# Mutations in a minibinder against a Mycobacteroides nitroreductase domain

The target was a nitroreductase domain-containing protein from Mycobacteroides.

Target sequence: MTSTERLDVAAVDYVLSTTRSVRRRLDFDRPLPRAVIEEAIKVAVQAPTGGGVPRWHWYVIDDPGLKQQLADLLQAQFSNGKGDGYFEMIASVSGAEHAEKLRVSTMHLVDNYHRLPYIVIPTMWNPVPLGELDSYASNLVYGSIMPAAWSFLLALRARGVGSAWTAGSLQQEDKVREIVGIDPDHRPIAVFPVAYTIGTDFKPVARETSSIVHWNRA

Starting binder: SDDEDDENIALGYNMGANMLVFLEDPEIKKKLAEVFERLLEKFIEEKGTGYPIILRALARTRAILERLS

Here is the predicted structure of the unmutated complex.
């Protein structure tokens, strides 16, 4: 009998329940082999796609010049008080203590962005402006890349590699496209900082499920 | 002031204002939308109307407030 007949449910649930956005515990000094990224993407592309025809491109950035240009974009957005509006609004939502914690972790990543082993940008073919898509078409287009993007983060987690689901630089999508050389018909959906983590003992969050699960009409 | 610096500041406000999307409680959502509306209006008062991202964020915030009133 093969090992695939008896899945290790505990290991699967562990990865699924403990994959977190990682900023402060990214190890910028530890080399990360390209093979790890290639294997994680091979796993990620097993995710379902709308219509069964994948129309994605994955941009993997390890060139120091390109990393620096992406870092400069984030520095321009966040450094020297330019991100304060964002953190003030977070404080209004989640309290000042949480906002300060987020600011510290965000700036840690921003200040070290050029040191990342990889930056990975999944893109999906979408030549139609977002304002011209109805909700069904939008769900189909983005639902064809979002499962793969999440699977990528899970595959990284299983290999001791961390990331964070970040999209703030995509408010300047055209600048990201110009820096990386992304096809104008492909829309980037996230910009993943990728590095080994310092430790792997990430913990699940407490989330109640009884109020969100509806059996039939109950 | 430096227009590029102000555009980057505007991105921060827009990023924060989009947090309203994740709020389900209508009372909390209304209170925060009122705060965000004031902050976005202050940006326009100080920097002018040349930042489409702020104008769109303000319009979206006001639409939320109208729906909750």
């Amino acid at each position: 009998m093969t090992s695939t007949e008896r899945l290790d449910v505990a290991a699967v649930d562990y990865v699924l329940s403990t994959t977190r956005s990682v900023r402060r515990r990214l190890d910028f000094d530890r080399p990360l082999p390209r093979a790890v990224i290639e294997e994680a993407i091979k796993v990620a592309v097993q995710a379902p796609t709308g219509g069964g025809v994948p129309r994605w491109h994955w941009y993997v950035i390890d060139d120091p010049g390109l990393k620096q240009q992406l870092a400069d974009l984030l520095q321009a957005q966040f450094s020297n008080g330019k991100g304060d509006g964002y953190f003030e609004m977070i404080a209004s939502v989640s309290g000042a203590e949480h906002a300060e914690k987020l600011r510290v972790s965000t700036m840690h990543l921003v200040d070290n962005y050029h040191r990342l082993p990889y930056i990975v940008i999944p893109t999906m073919w979408n030549p139609v402006p977002l304002g011209e898509l109805d909700s069904y078409a939008s769900n189909l287009v983005y639902g064809s890349i979002m499962p793969a993007a999440w699977s990528f983060l899970l595959a990284l987690r299983a290999r001791g590699v961390g990331s964070a689901w970040t999209a703030g630089s995509l408010q300047q999508e055209d600048k990201v496209r110009e820096i990386v050389g992304i096809d104008p018909d492909h829309r980037p959906i996230a910009v993943f900082p990728v590095a080994y983590t310092i430790g792997t003992d990430f913990k699940p969050v407490a989330r109640e499920t009884s109020s969100i699960v509806h059996w039939n009409r109950a | 002031s430096d227009d590029e610096d102000d555009e980057n500041i505007a991105l921060g406000y827009n990023m924060g204002a989009n947090m309203l999307v994740f709020l389900e409680d209508p009372e909390i959502k209304k209170k925060l939308a009122e705060v965000f509306e004031r902050l976005l209006e202050k940006f326009i008062e100080e920097k002018g109307t040349g930042y489409p991202i702020i104008l769109r964020a303000l319009a979206r915030t006001r639409a939320i407030l109208e729906r909750l009133s």

All structures and binding outcomes below were predictions drawn from modeled interfaces, not measurements.

## The middle of helix 1

Design 1 introduced G12->S in binder helix 1, where the glycine shared a backbone hydrogen bond with target Y86. The mutation was predicted to be neutral and was not kept. Serine preserved that bond, added one to the backbone of target K82 and rested against G83 and Y86, without evident benefit.

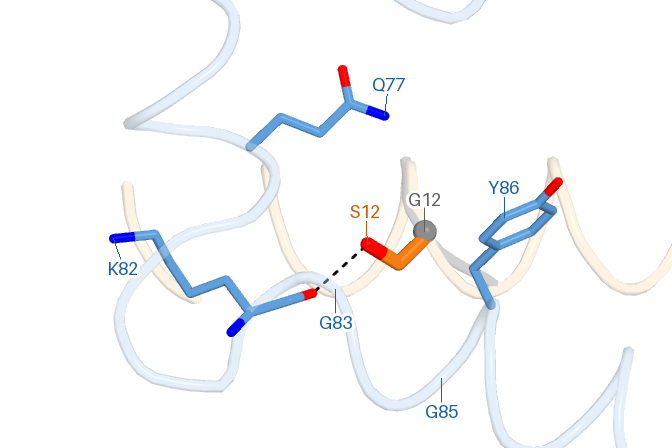
G12->S, with the old residue in gray, the new one in orange and target residues, including K82, G83 and Y86, in blue. The close-ups each come from a single predicted structure, whose polar contacts are dashed; a bond that most other predictions lack is treated as absent in the text.

Design 2, M15->I, replaced a methionine lying against target F78, Y86, G168 and Q171. It ranked far worse than the start and yielded no reliable pose. The shorter, β-branched isoleucine may have been unable to reach into a site that suited flexible methionine.

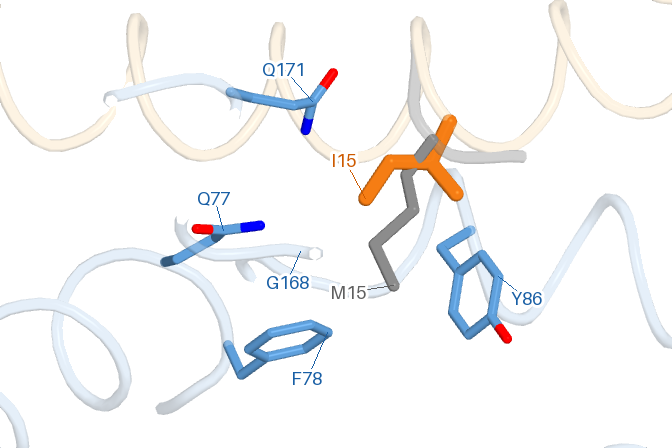
M15->I among target F78, Y86, G168 and Q171.

In design 3, G16->A altered a glycine that only grazed target Y86 and M89. Predicted to be beneficial, it became the best design so far. Alanine met target G85 and the binder shifted: its E7 gained a salt bridge to target K175, its M15 a backbone hydrogen bond to Q171 and its M19 contact with Y86, while its N8 lost a bond to A76 and packing against Q77. The methyl group probably filled a small gap and may have steadied the helix.

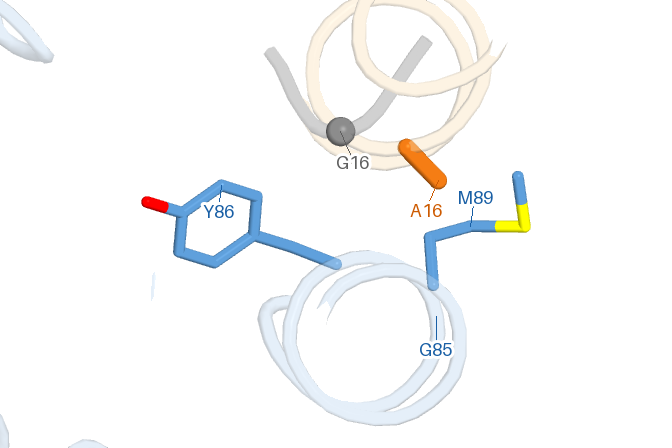
G16->A beside target G85, Y86 and M89.

Design 4 combined L11->Y/M15->Y/A16->L/L23->H. On the target, the first of these residues had touched Q77, Q171 and Q172, the second F78, Y86 and Q171, the third G85, and the fourth, in a binder loop, S92 and V93. The set was predicted to be severely damaging, and the binder could not be placed with confidence. Three enlarged side chains on one helix plausibly overcrowded the interface.

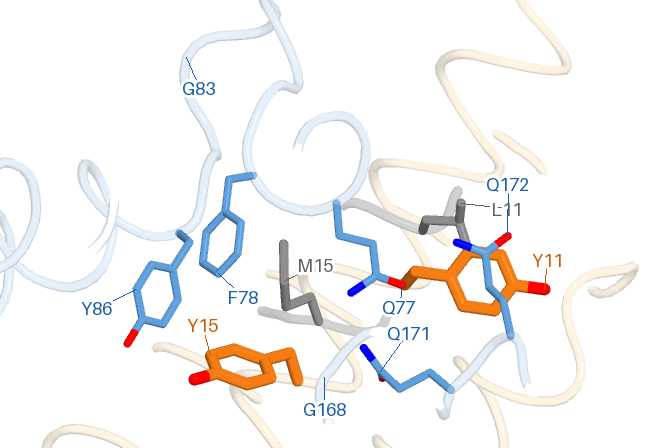
M15->Y and L11->Y with target Q77, F78, Y86 and Q171.

Design 5, Y13->K/A16->G/L39->K, removed the methyl facing target G85 and changed two residues without lasting target contacts. It ranked worse. Binder K39, in helix 2, formed a salt bridge with target E88, but K13 and G16 only brushed the target, and the bonds to K175 and Q171 gained in design 3 disappeared. This suggested that losing alanine had undone the earlier shift, although the lysines could also have contributed.

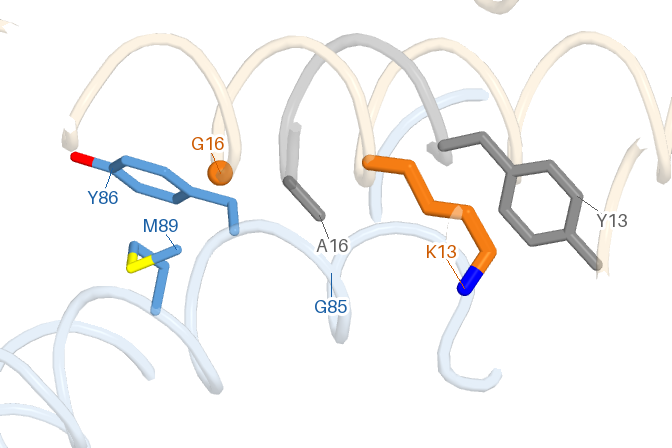
A16->G and Y13->K near target G85, Y86 and M89.

## Helix 1 along target K82 and Y86

Design 6 applied G12->S to the A16-containing binder, whose G12 lay just within reach of target K82. The mutation was expected to hurt and was dropped. Serine hydrogen-bonded to the K82 backbone, but binder A16 lost contact with target G85, as did binder I53 with target Q171. Given its neutrality in design 1, serine's effect apparently depended on its neighbors and on how the helix sat.

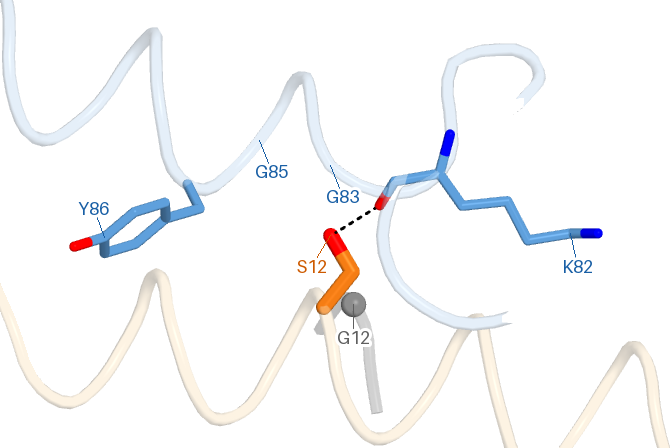
G12->S with target K82, G83, G85 and Y86.

Design 7 carried D5->N/I9->V/L11->P/F36->S. Binder D5 had formed a salt bridge with target K82, which I9 skimmed; L11 had contacted target Q77, Q171 and Q172, and F36, in helix 2, target M89. The design ranked far worse, with no dependable model of the complex. Proline could have distorted helix 1, while the other mutations removed a charge and hydrophobic bulk.

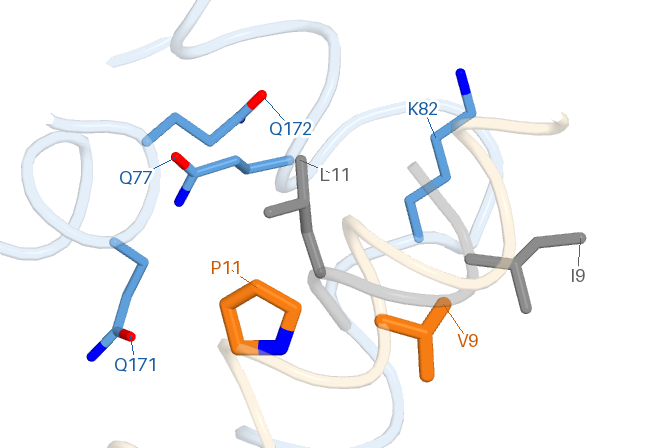
L11->P and I9->V near target Q77, K82, Q171 and Q172.

Design 8 made the single mutation M19->F, at a helix 1 residue nestled against target Y86, M89 and I90. It was predicted to be strongly deleterious, and no convincing pose emerged. Although this patch was hydrophobic, a broad, rigid ring was probably a poor match for its shape.

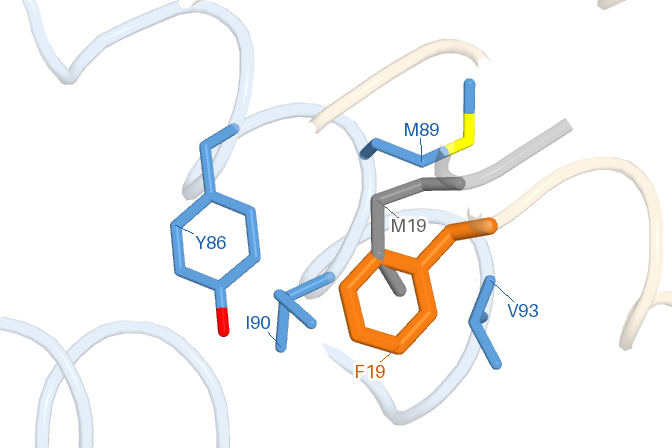
M19->F facing target Y86, M89, I90 and V93.

In design 9, I9->K/G12->D/N14->H changed two residues lightly touching target K82 and an asparagine hydrogen-bonded to target Q171. The combination was expected to hurt badly, and the binding mode was left uncertain. Lysine might have repelled K82, aspartate might have pressed a charge against the target backbone, or histidine might have broken the bond to Q171.

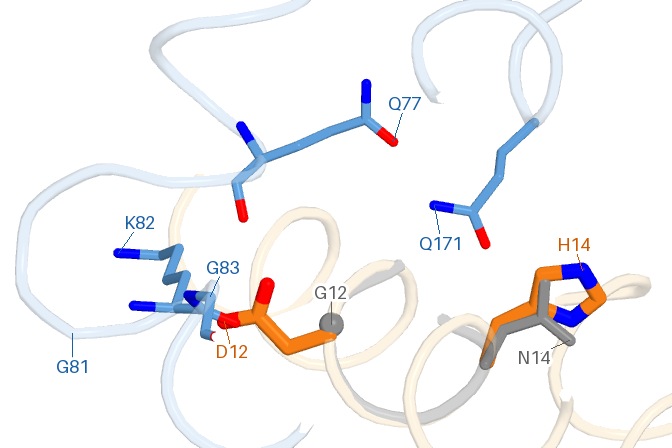
N14->H and G12->D, laid onto the earlier design's pose, with target K82, G83 and Q171.

Design 10, D5->E, lengthened the acidic side chain paired with target K82. It ranked better and replaced design 3 as the best design so far. Glutamate made the same salt bridge, so the contacts did not explain the gain; extra reach or a stronger helical preference could have played a part.

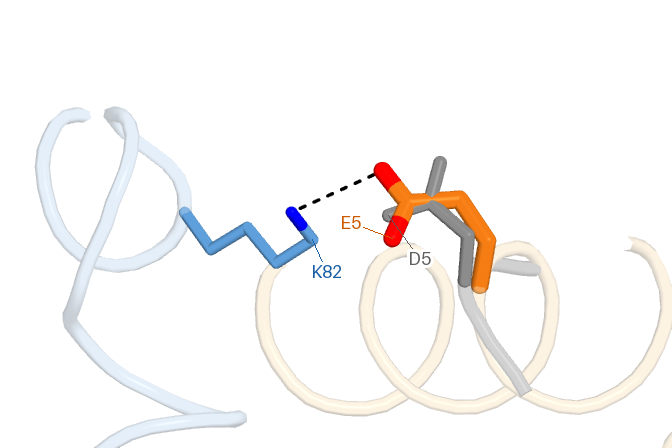
D5->E beside target K82.

## Helices 1 and 2 around target M89

Design 11 introduced M15->F/A16->W/M19->Y/L32->H. Binder M15 had engaged target F78, Y86 and Q171, A16 target G85, M19 target Y86, M89 and I90, and L32, in helix 2, target M89. It ranked far below design 10 and lacked a trustworthy pose. Three new aromatic rings probably demanded too much room, consistent with design 8.

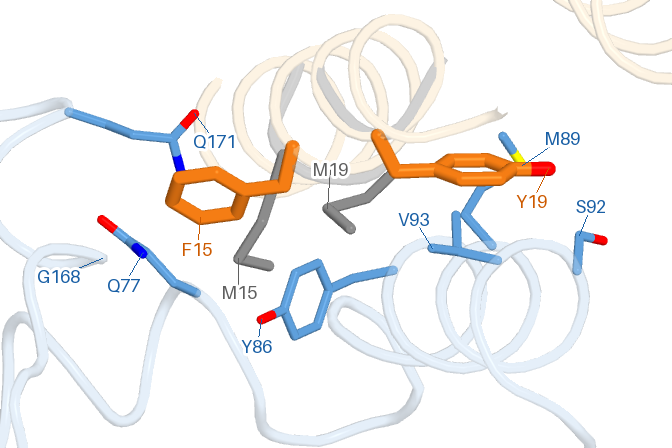
M15->F and M19->Y, overlaid on the earlier design's pose, with target Y86, M89, V93 and Q171.

Design 12 combined E5->D/G12->S/F36->W/L39->K. Binder E5 had paired with target K82, G12 had grazed that lysine, F36 had leaned on target M89, and L39 had no consistent partner. The set was predicted to be advantageous, and all four mutations were carried forward.

Binder W36 covered target G85, E88 and M89, K39 formed a salt bridge with target E88, and D5 lay against target K82. Binder S12 touched target G83 and hydrogen-bonded to the K82 and Y86 backbones. Binder N8 regained its bond to target A76, while the salt bridge to target K175 lapsed. Broader contact from helix 2 may have favored a seating that accommodated serine, but no single mutation could be credited.

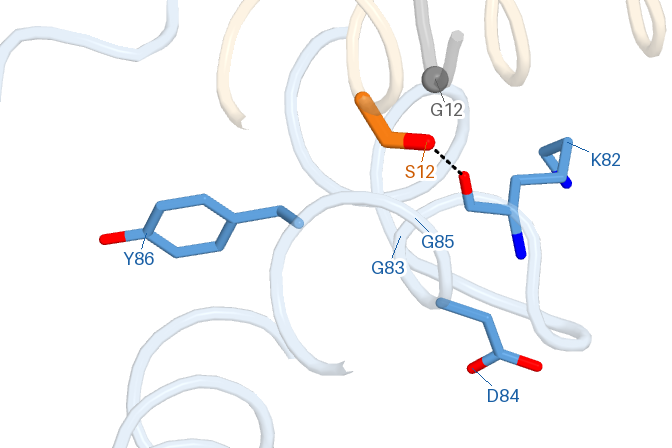
G12->S alongside target residues K82 to Y86.

Design 13, I9->H/L11->E/A16->E/L32->V, changed residues that had contacted, respectively, target K82; Q77, Q171 and Q172; M89; and M89 and S92. The prediction was strongly deleterious, with no well-defined complex. Burying two glutamates where nonpolar side chains had sat was a likely cost.

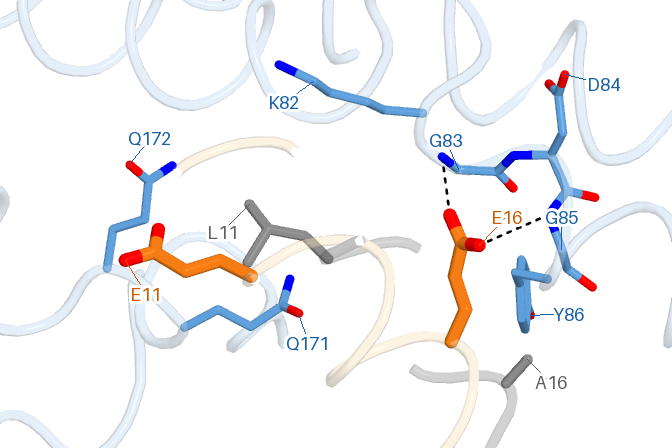
A16->E and L11->E with target G85, Y86, Q171 and Q172.

Design 14 carried E7->Q/M19->I/I28->Q. Of the old residues, only M19 had held steady contacts, with target Y86, M89, I90 and V93. The design ranked better, becoming the best design so far. Binder I19 retained the first three partners, Q28 in helix 2 brushed target S92 and V93, Q7 stayed unengaged, and M15 lost its packing against target Q171. Compact isoleucine evidently could be accommodated, but the contacts did not reveal the source of the gain.

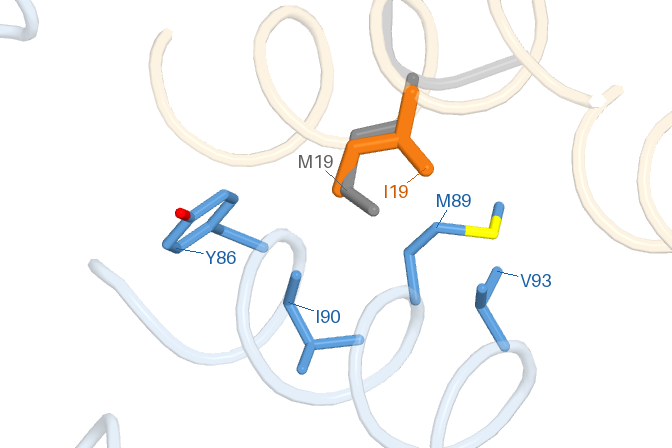
M19->I facing target Y86, M89, I90 and V93.

## The interface rim and the face opposite target G85

In design 15, N8->W/N14->T/Q28->M replaced two asparagines and a glutamine. Binder N8 had hydrogen-bonded to the target A76 backbone while touching Q77 and K82, N14 had bonded to target Q171, and Q28 had skimmed target S92 and V93. The mutations were predicted to be highly damaging. Tryptophan additionally reached target L73 and Q172, but both asparagine bonds vanished, along with binder L11's backbone bond to Q171 and binder M15's contact with F78. Added surface apparently did not compensate for the lost hydrogen bonds.

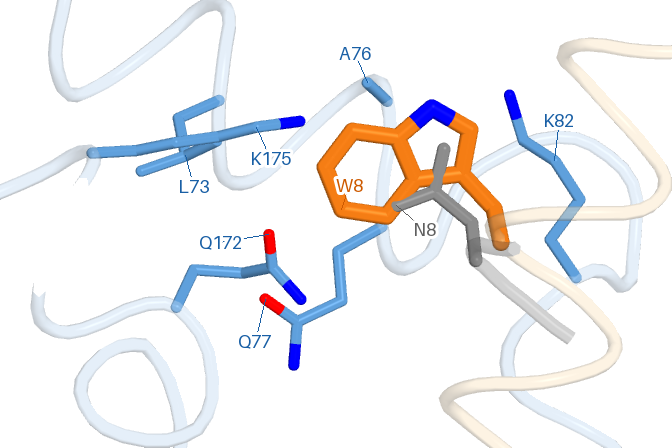
N8->W among target L73, A76, Q77, K82 and Q172.

Design 16 placed A63->R in helix 3, at a position without persistent target contact. It ranked about level with design 14 and was not adopted. Arginine found no partner either, presumably lying too far from the target to matter.

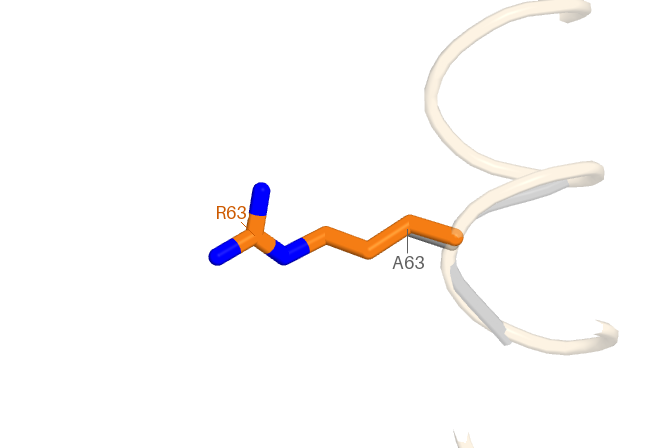
A63->R, with no target residue near enough to be drawn.

Design 17, A16->L, enlarged the alanine resting on target M89. The mutation was expected to hurt greatly, and no credible pose was obtained. Together with design 3, this suggested room for a methyl group but not for leucine.

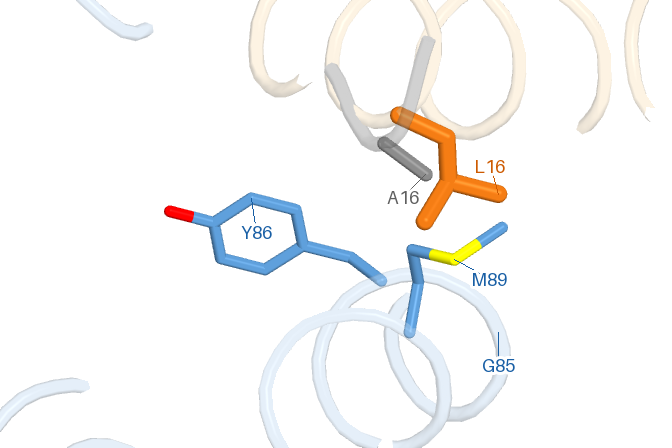
A16->L beside target G85, Y86 and M89.

In design 18, Y13->T replaced a helix 1 tyrosine lying against target G85. It ranked worse. Threonine made no stable contact, probably because it was too short to cover the glycine, and its weaker helical preference may have added to the cost.

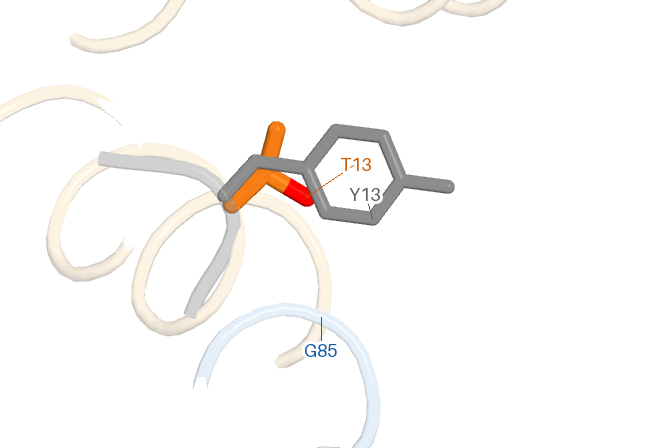
Y13->T near target G85.

## The whole interface

Design 14 was the overall best, ranking far better than the start with a confidently predicted interface. Its net mutations were E7->Q/G12->S/G16->A/M19->I/I28->Q/F36->W/L39->K.

Final binder: SDDEDDQNIALSYNMAANILVFLEDPEQKKKLAEVWERKLEKFIEEKGTGYPIILRALARTRAILERLS

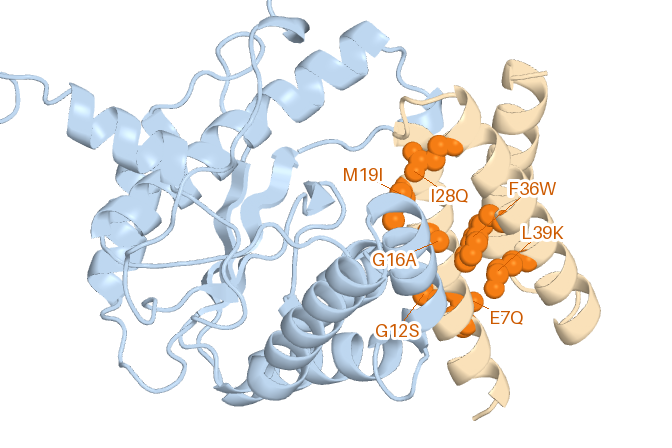
The final complex, with the target in pale blue, the binder in pale orange and side chains differing from the start as orange spheres.

The predictions favored a binder helix fitted closely along target K82 to I90. Single mutations gave the clearest guidance: flexible methionine at binder position 15 against target F78 and Y86, alanine at 16 against M89, and tyrosine at 13 over G85. Position 19 suited an aliphatic side chain, methionine or isoleucine, against target Y86, M89 and I90. An acid at 5 paired with target K82, with glutamate preferred when tested alone. Position 12 remained small, and the value of serine depended on context.

Combined mutations gave less direct support for hydrogen-bonding asparagines at binder positions 8 and 14, leucine at 11 near target Q171, leucine at 32 and a large aromatic at 36 over target M89, and lysine at 39 opposite target E88. The predictions disfavored isoleucine at 15, bulk at 16, aromatic rings at 19 and threonine at 13, as well as combinations that put proline or acids into the closely packed middle of helix 1 or traded its hydrogen bonds for larger side chains.